Biochemist: The target is an MPN domain-containing protein from Rhodospirillales, and the sequence may be just one domain of it: MTAMGSGDWDRLFGGGEPLPPRIVLPGALAESIRAAARSAYPDEGCGLLVGQGERVTRVVPSRNVALRGRDRFEVDPRVRLDLMKALRGTPERLLGHWHSHPDAPAVPSATDLAQAYEPALLWLICGVSGTGEAALSAWKMVPEAGAFTPVPLVVEDVTRG
The starting binder is a 66-residue minibinder: MSEEEAWVRSLIRYIKSLLKELAKRKDDPEAYERLKRQLQVILDSGDWEYEGADELKEEIEEVLLQ
Everything we say about structure or binding comes from a prediction model, not a measurement, and real binding may differ. Round one is L56I, in the binder's third helix. What net effect on binding is predicted when the starting design takes this mutation?

Structural biologist: No net effect is predicted, so the working design stays as it is. Neither Leu56 nor Ile56 makes a steady contact with the target. The two side chains are also nonpolar and the same size, so a flat result is what I would expect from a position outside the interface.

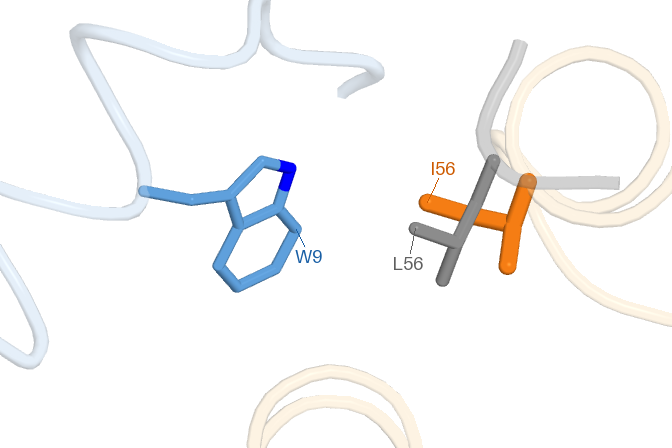
Close-up of L56I, with the old side chain in gray, the new one in orange and the target's Trp9 in blue. These views use one predicted model apiece and draw its polar contacts as dashes; the text follows the consensus of the predictions, so the two can differ.

Biochemist: Next, K16H + L35I + E49Y, touching helix 1, helix 2 and a loop. Does this variant show enhanced predicted affinity over the working design?

Structural biologist: No, it is diminished in the predictions, and the three mutations are dropped. His16 stays against the target's Trp9, as Lys16 did, and adds a hydrogen bond to Asp10. Tyr49 hydrogen-bonds to Arg88, which Glu49 had reached through its backbone. Leu35, however, rests against Tyr117, and Ile35 only grazes it. That thinner nonpolar contact may contribute, but the round can't separate the three.

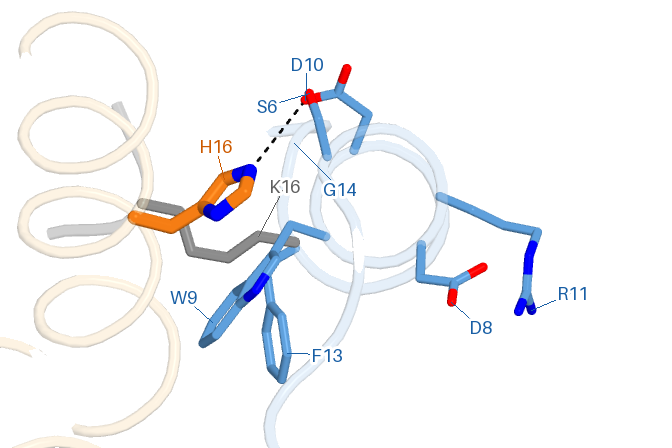
Close-up of K16H, with the target's Trp9, Asp10 and neighboring residues drawn.

Biochemist: E30M replaces an acid on helix 2 with a longer nonpolar side chain. Does it damage predicted binding to the target?

Structural biologist: It doesn't; predicted binding is stable, and the working design is unchanged. Glu30 has only a slight contact with the target's Leu67, and Met30 has no steady one. With so little at stake there, losing the charge probably costs nothing.

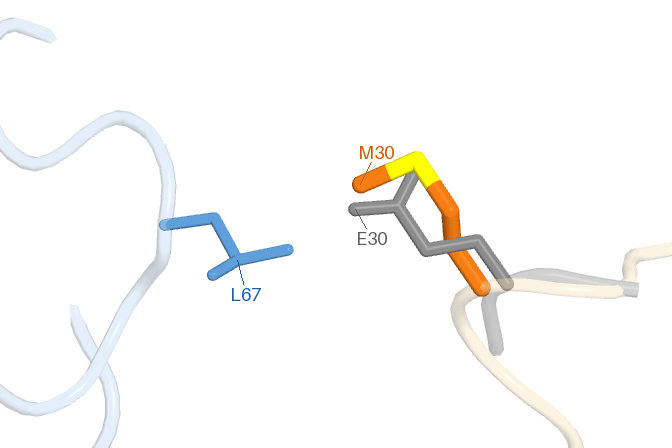
Close-up of E30M, with the target's Leu67 drawn.

Biochemist: Now three mutations along helix 1: L11I + K16Y + S17V. Do they represent an improvement in predicted binding?

Structural biologist: No, a regression, so none is kept. Tyr16 touches Met4 as well as Trp9, and Val17 settles against Tyr117, where Ser17 had little contact. But Ile11 holds Met84 more loosely than Leu11 did, and the whole binder shifts. In the new pose Glu3 loses Pro91, Ile12 loses Trp9 and Leu18 loses Tyr117. Those lost contacts may outweigh the local gains, though no single mutation can be blamed.

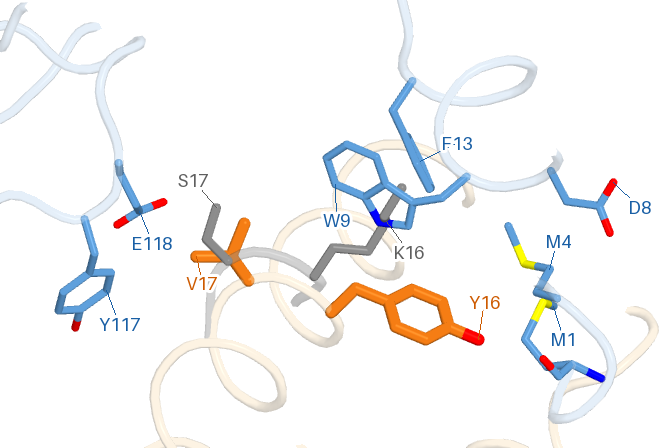
Close-up of K16Y and S17V, with the target's Met4, Trp9, Tyr117 and nearby residues drawn.

Biochemist: E55L sits on helix 3. In deciding which designs to keep, should we expect this variant to bind the target worse than the working design?

Structural biologist: No, about the same is predicted, and the working design stands. Position 55 has no steady target contact with either side chain. Even a change from charged to greasy seems to matter little to the interface here, probably because the residue lies outside it.

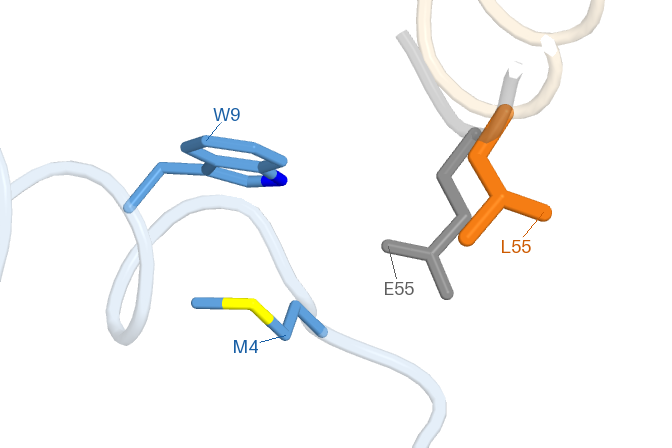
Close-up of E55L, with the target's Met4 and Trp9 drawn.

Biochemist: E3F + W7V + E21D changes three helix 1 residues that all touch the target. What is the predicted net effect on binding?

Structural biologist: A large net loss, so all three are rejected. In the working design Glu3 sits against Thr90 and Pro91, and its backbone hydrogen-bonds to Arg93. Trp7 covers Met84 and Arg88 and hydrogen-bonds to Met84's backbone, while Glu21 lies against Tyr117. For the variant, the model can't settle on a reliable placement, so the new contacts can't be read. Valine is much smaller than tryptophan and can't form that side-chain hydrogen bond, which may matter, but the trio hides each share.

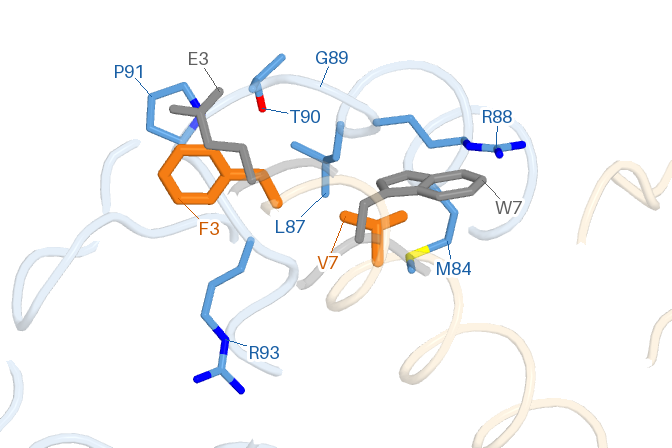
Close-up of E3F and W7V, with the target's Met84, Arg88, Thr90, Pro91 and neighboring residues drawn.

Biochemist: E4R reverses a charge near the start of helix 1. Does it show enhanced predicted affinity?

Structural biologist: No, diminished, and Glu4 stays. Glu4 forms a salt bridge with the target's Arg88; Arg4 puts a second positive charge beside it. Repulsion is the likely reason for the loss, and this time the mutation stands alone. The pose also shifts: Glu30 finds a salt bridge with Arg72, but Leu11 loses Met84 and Ile12 loses Trp9.

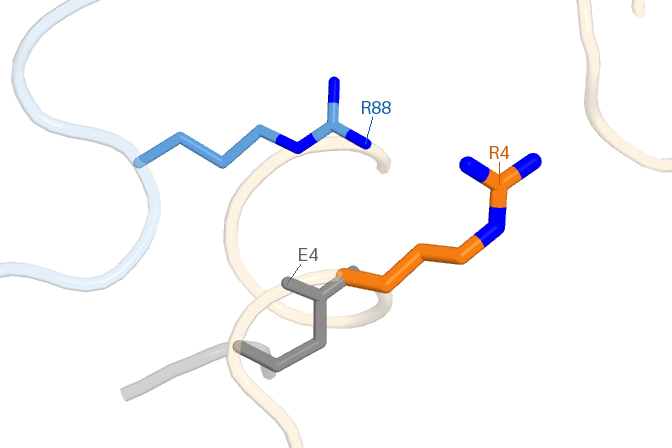
Close-up of E4R, with the target's Arg88 drawn.

Biochemist: K20R, also on helix 1, keeps the positive charge. Does it damage predicted binding?

Structural biologist: It doesn't; binding is predicted to hold steady, and Lys20 remains in the working design. Arg20 forms a salt bridge with Asp10, which Lys20 only brushes. Lysine already offers the same charge near that acid, which may be why the extra contact brings no predicted gain.

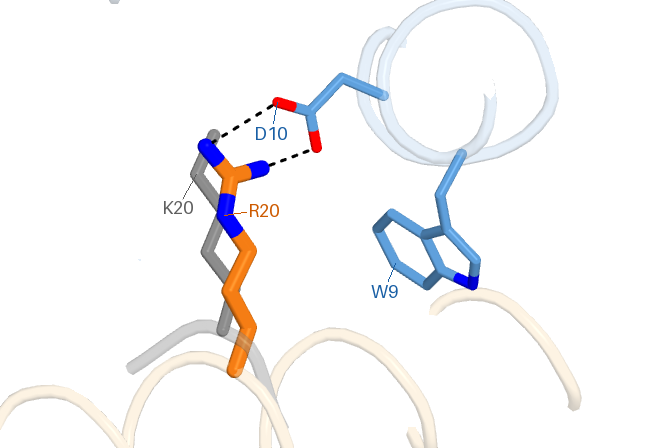
Close-up of K20R, with the target's Trp9 and Asp10 drawn.

Biochemist: E3Y goes back to position 3, this time alone. Is it an improvement in predicted binding to the target?

Structural biologist: Yes, an improvement, and Tyr3 is carried forward into the working design. Glu3 touches Thr90 and Pro91. Tyr3 covers both and reaches Gly89 too, although the backbone hydrogen bond to Arg93 disappears. A broad aromatic ring probably suits this loop of small and nonpolar residues better than an acid does. Glu4 also comes to rest against Arg88, while Ile12 loses Phe13.

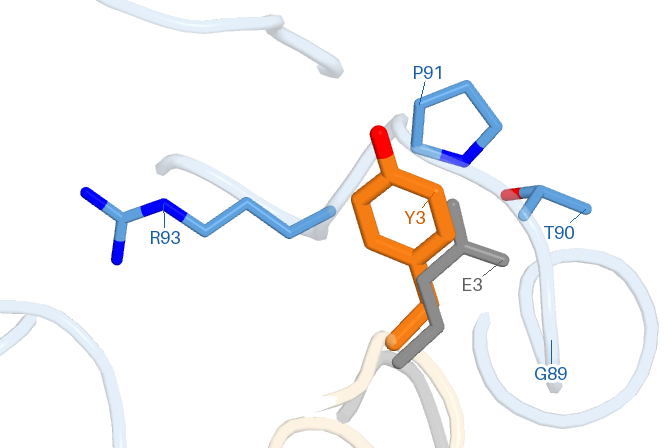
Close-up of E3Y, with the target's Gly89, Thr90, Pro91 and Arg93 drawn.

Biochemist: With Tyr3 in place, R9F + S10I + D47W alters two helix 1 residues and one in a loop. Should this variant bind worse than the working design?

Structural biologist: Yes, far worse by prediction, so all three are discarded. Arg9 has no steady contact and Ser10 has only a light one with Met84. Asp47 does more: it lies against Lys85 and forms a salt bridge with Arg88. Trp47 can't supply that negative charge, a plausible part of the loss. The model gives no dependable pose for the variant, however, so the cause stays open.

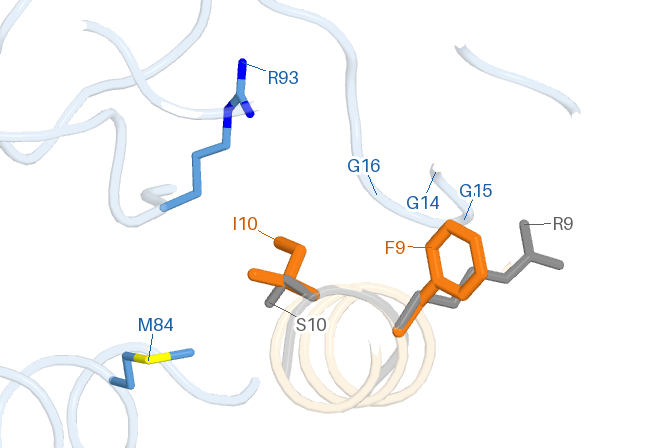
Close-up of R9F and S10I, with the variant laid onto the earlier design's pose and the target's Gly14, Gly15, Gly16, Met84 and Arg93 drawn.

Biochemist: E21D + R25Q + E49M comes next, two on helix 1 and one in the loop. What is the predicted net effect?

Structural biologist: A large net loss, and the working design keeps its original residues. Asp21 still meets Tyr117, and residue 49 keeps its backbone hydrogen bond to Arg88. Arg25 is the clear local change: it hydrogen-bonds to the backbone of Ala114, and Gln25 makes no steady contact. Elsewhere, Tyr14 loses Met84 and Val41 loses Leu81. The shorter, uncharged glutamine may be part of the problem, but the contacts don't fully explain so large a drop.

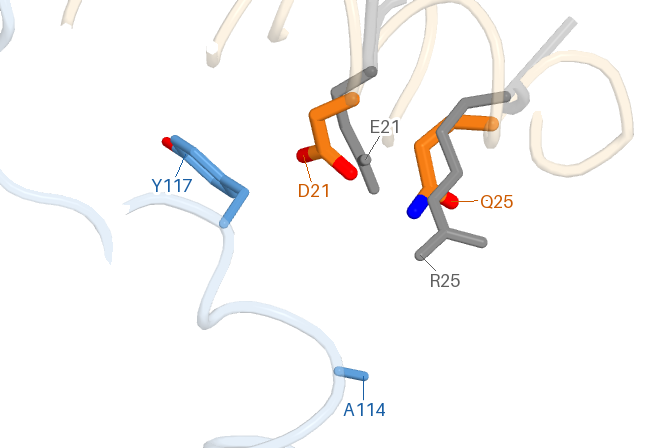
Close-up of E21D and R25Q, with the target's Ala114 and Tyr117 drawn.

Biochemist: Y14L + L18A + R34Q trims two helix 1 side chains and removes a charge from helix 2. Is predicted affinity enhanced?

Structural biologist: No, it is strongly diminished, so nothing carries over. Tyr14 touches Arg80, Met84 and Glu118; Leu14 gives up Glu118. Ala18 has only a trace of Leu18's contact with Tyr117, as expected from a much smaller side chain. Gln34 still touches Glu74 but lacks arginine's positive charge. The pose moves too, and Glu49's backbone hydrogen bond to Arg88 is lost. Lost surface and charge may both count, in unknown proportions.

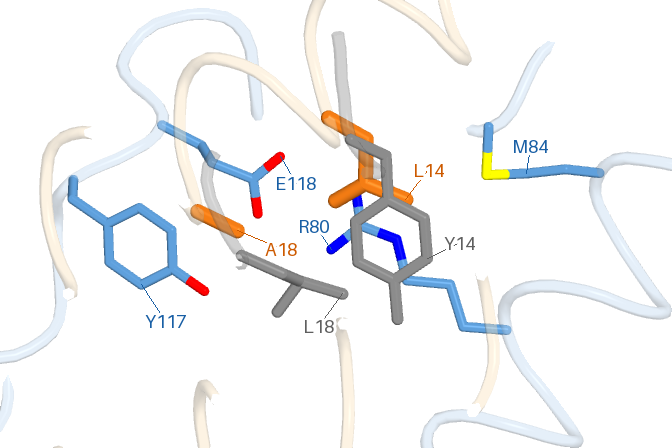
Close-up of Y14L and L18A, with the target's Arg80, Met84, Tyr117 and Glu118 drawn.

Biochemist: Y50F removes just a hydroxyl from a loop residue. Does that damage predicted binding?

Structural biologist: It doesn't; predicted binding is stable, and Tyr50 stays. Both side chains touch Arg88 only lightly, so the hydroxyl probably contributes little. Around that arginine, Asp47 gains a contact while Glu4 loses one.

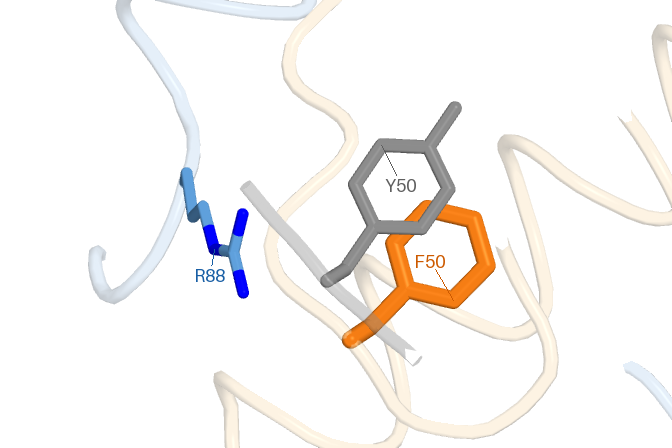
Close-up of Y50F, with the target's Arg88 drawn.

Biochemist: L11I returns in new company, as L11I + S17A + S45E. The first two are on helix 1, the third on helix 2. Does this represent an improvement in predicted binding?

Structural biologist: Yes, an improvement, and all three join Tyr3 in the working design. Ile11 keeps Leu11's contact with Met84, and Ala17 touches Tyr117 and Glu118 as lightly as Ser17 did. The notable change is Glu45, which forms a salt bridge with Arg78 while keeping the backbone hydrogen bond to Lys85. It also sits near Asp82, an unfavorable like charge. The new salt bridge is a reasonable explanation, but the mutations weren't separated.

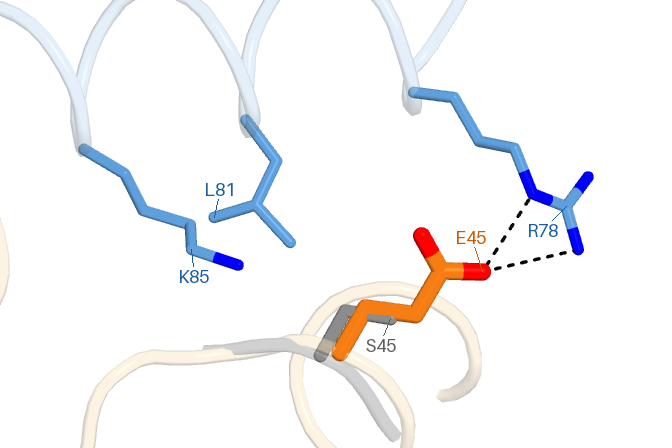
Close-up of S45E, with the target's Arg78, Leu81 and Lys85 drawn.

Biochemist: L56I again, now on this updated background. Should it bind worse than the working design?

Structural biologist: No, about the same is predicted, so Leu56 remains. Again neither side chain makes a steady target contact. The surrounding interface has changed, but helix 3 still seems to sit outside it at this position.

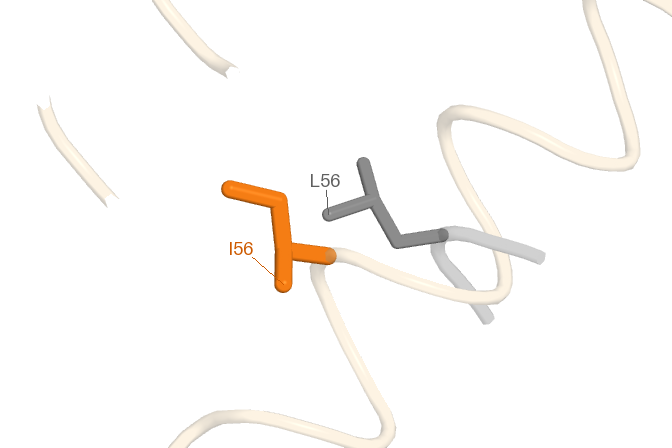
Close-up of L56I on the updated design, with no target residue close enough to be drawn.

Biochemist: E21V takes the charge off position 21, with no other mutation. What is the predicted net effect on binding?

Structural biologist: A net loss, so Glu21 stays. Val21 still rests against Tyr117, so the listed contacts don't account for the result. Valine is shorter and uncharged, and one or both differences may matter, but that is only an inference.

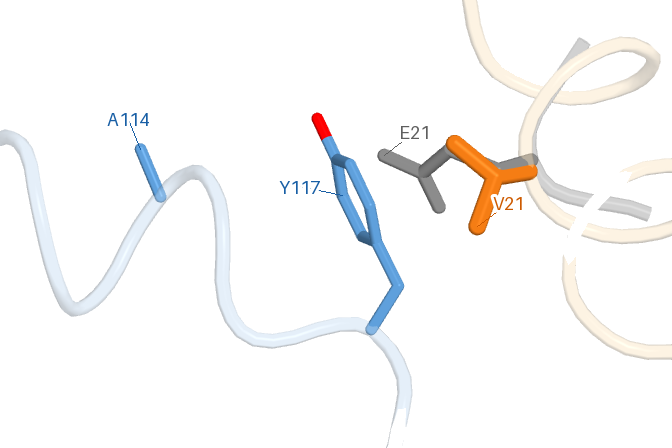
Close-up of E21V, with the target's Ala114 and Tyr117 drawn.

Biochemist: Y3L + Y14D + R34E replaces two helix 1 aromatics and reverses a helix 2 charge. Does it show enhanced predicted affinity?

Structural biologist: No, far lower, and the working design is unchanged. Leu3 still touches Gly89, Thr90 and Pro91. Asp14 gains a salt bridge with Arg80, but loses Met84 and lies near Glu118. Glu34 faces Glu74, where Arg34 had offered the opposite charge. Acid beside acid at two places is a likely contributor, though the three effects can't be divided.

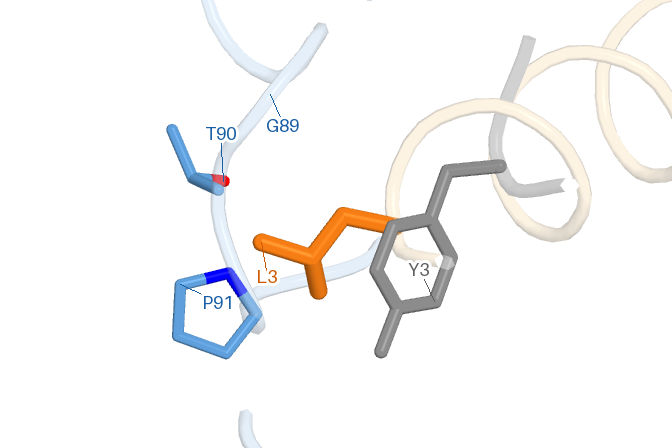
Close-up of Y3L, with the target's Gly89, Thr90 and Pro91 drawn.

Biochemist: I12V + Y14W + L56I combines two helix 1 mutations with the familiar one on helix 3. Does it damage predicted binding?

Structural biologist: It doesn't; binding is predicted to be stable, and the mutations aren't adopted. Trp14 keeps Arg80 and Met84 and adds Leu81, so another large aromatic is accommodated. Val12 meets Trp9 and Phe13, and Ile56 now reaches Trp9. Why these added contacts bring no predicted gain isn't clear from the model.

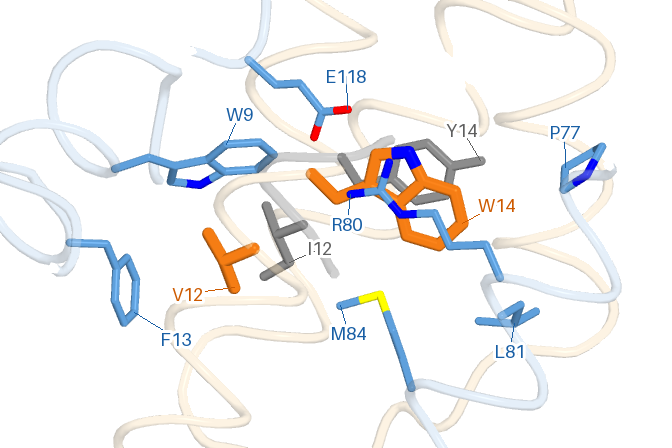
Close-up of I12V and Y14W, with the target's Trp9, Phe13, Arg80, Leu81, Met84 and nearby residues drawn.

Biochemist: So which design finishes as the overall best, and what does it contain?

Structural biologist: It is the starting design plus E3Y + L11I + S17A + S45E, predicted to bind far better than the start, with a confidently modelled interface: MSYEEAWVRSIIRYIKALLKELAKRKDDPEAYERLKRQLQVILDEGDWEYEGADELKEEIEEVLLQ

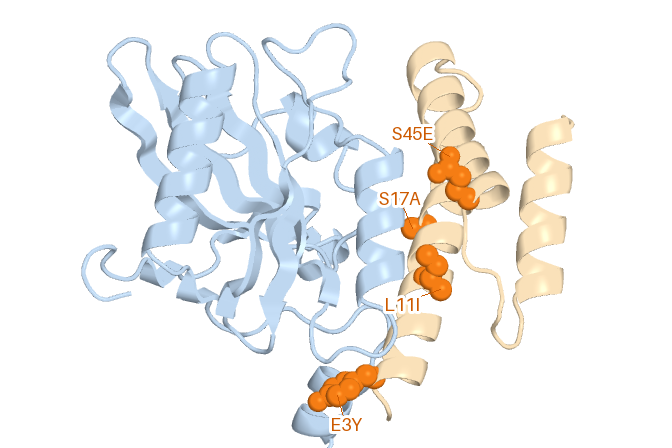
The whole final complex, with the target in pale blue, the binder in pale orange and the side chains that differ from the start as orange spheres.

Biochemist: What, then, does this target want from a binder?

Structural biologist: The predictions favor a binder whose helix 1 carries most of the interface, supported by helix 2 and the loop after it. At position 3 they favor tyrosine against Gly89, Thr90 and Pro91, a gain seen with that mutation alone. At position 4 they favor an acid facing Arg88, since arginine alone there is a loss. Asp47 makes a similar salt bridge, though its replacement was tested only in a group.

Trp7 and an aromatic at 14 cover the Met84 region; tryptophan at 14 is tolerated, while leucine and aspartate appear only in losing groups. Leu18 and Leu35 give Tyr117 nonpolar contact. Glu21 is worth keeping, although its contacts don't say why. Arg34 and Arg37 suit Glu74, and Glu45 pairs with Arg78, with its own benefit still unproven.

What to avoid is positive charge beside Arg88 and, more tentatively, acids near Glu74 or Glu118 and shrunken side chains facing Met84 or Tyr117. Positions 20, 30, 50, 55 and 56 look permissive to the changes tried, so they offer little predicted leverage on binding.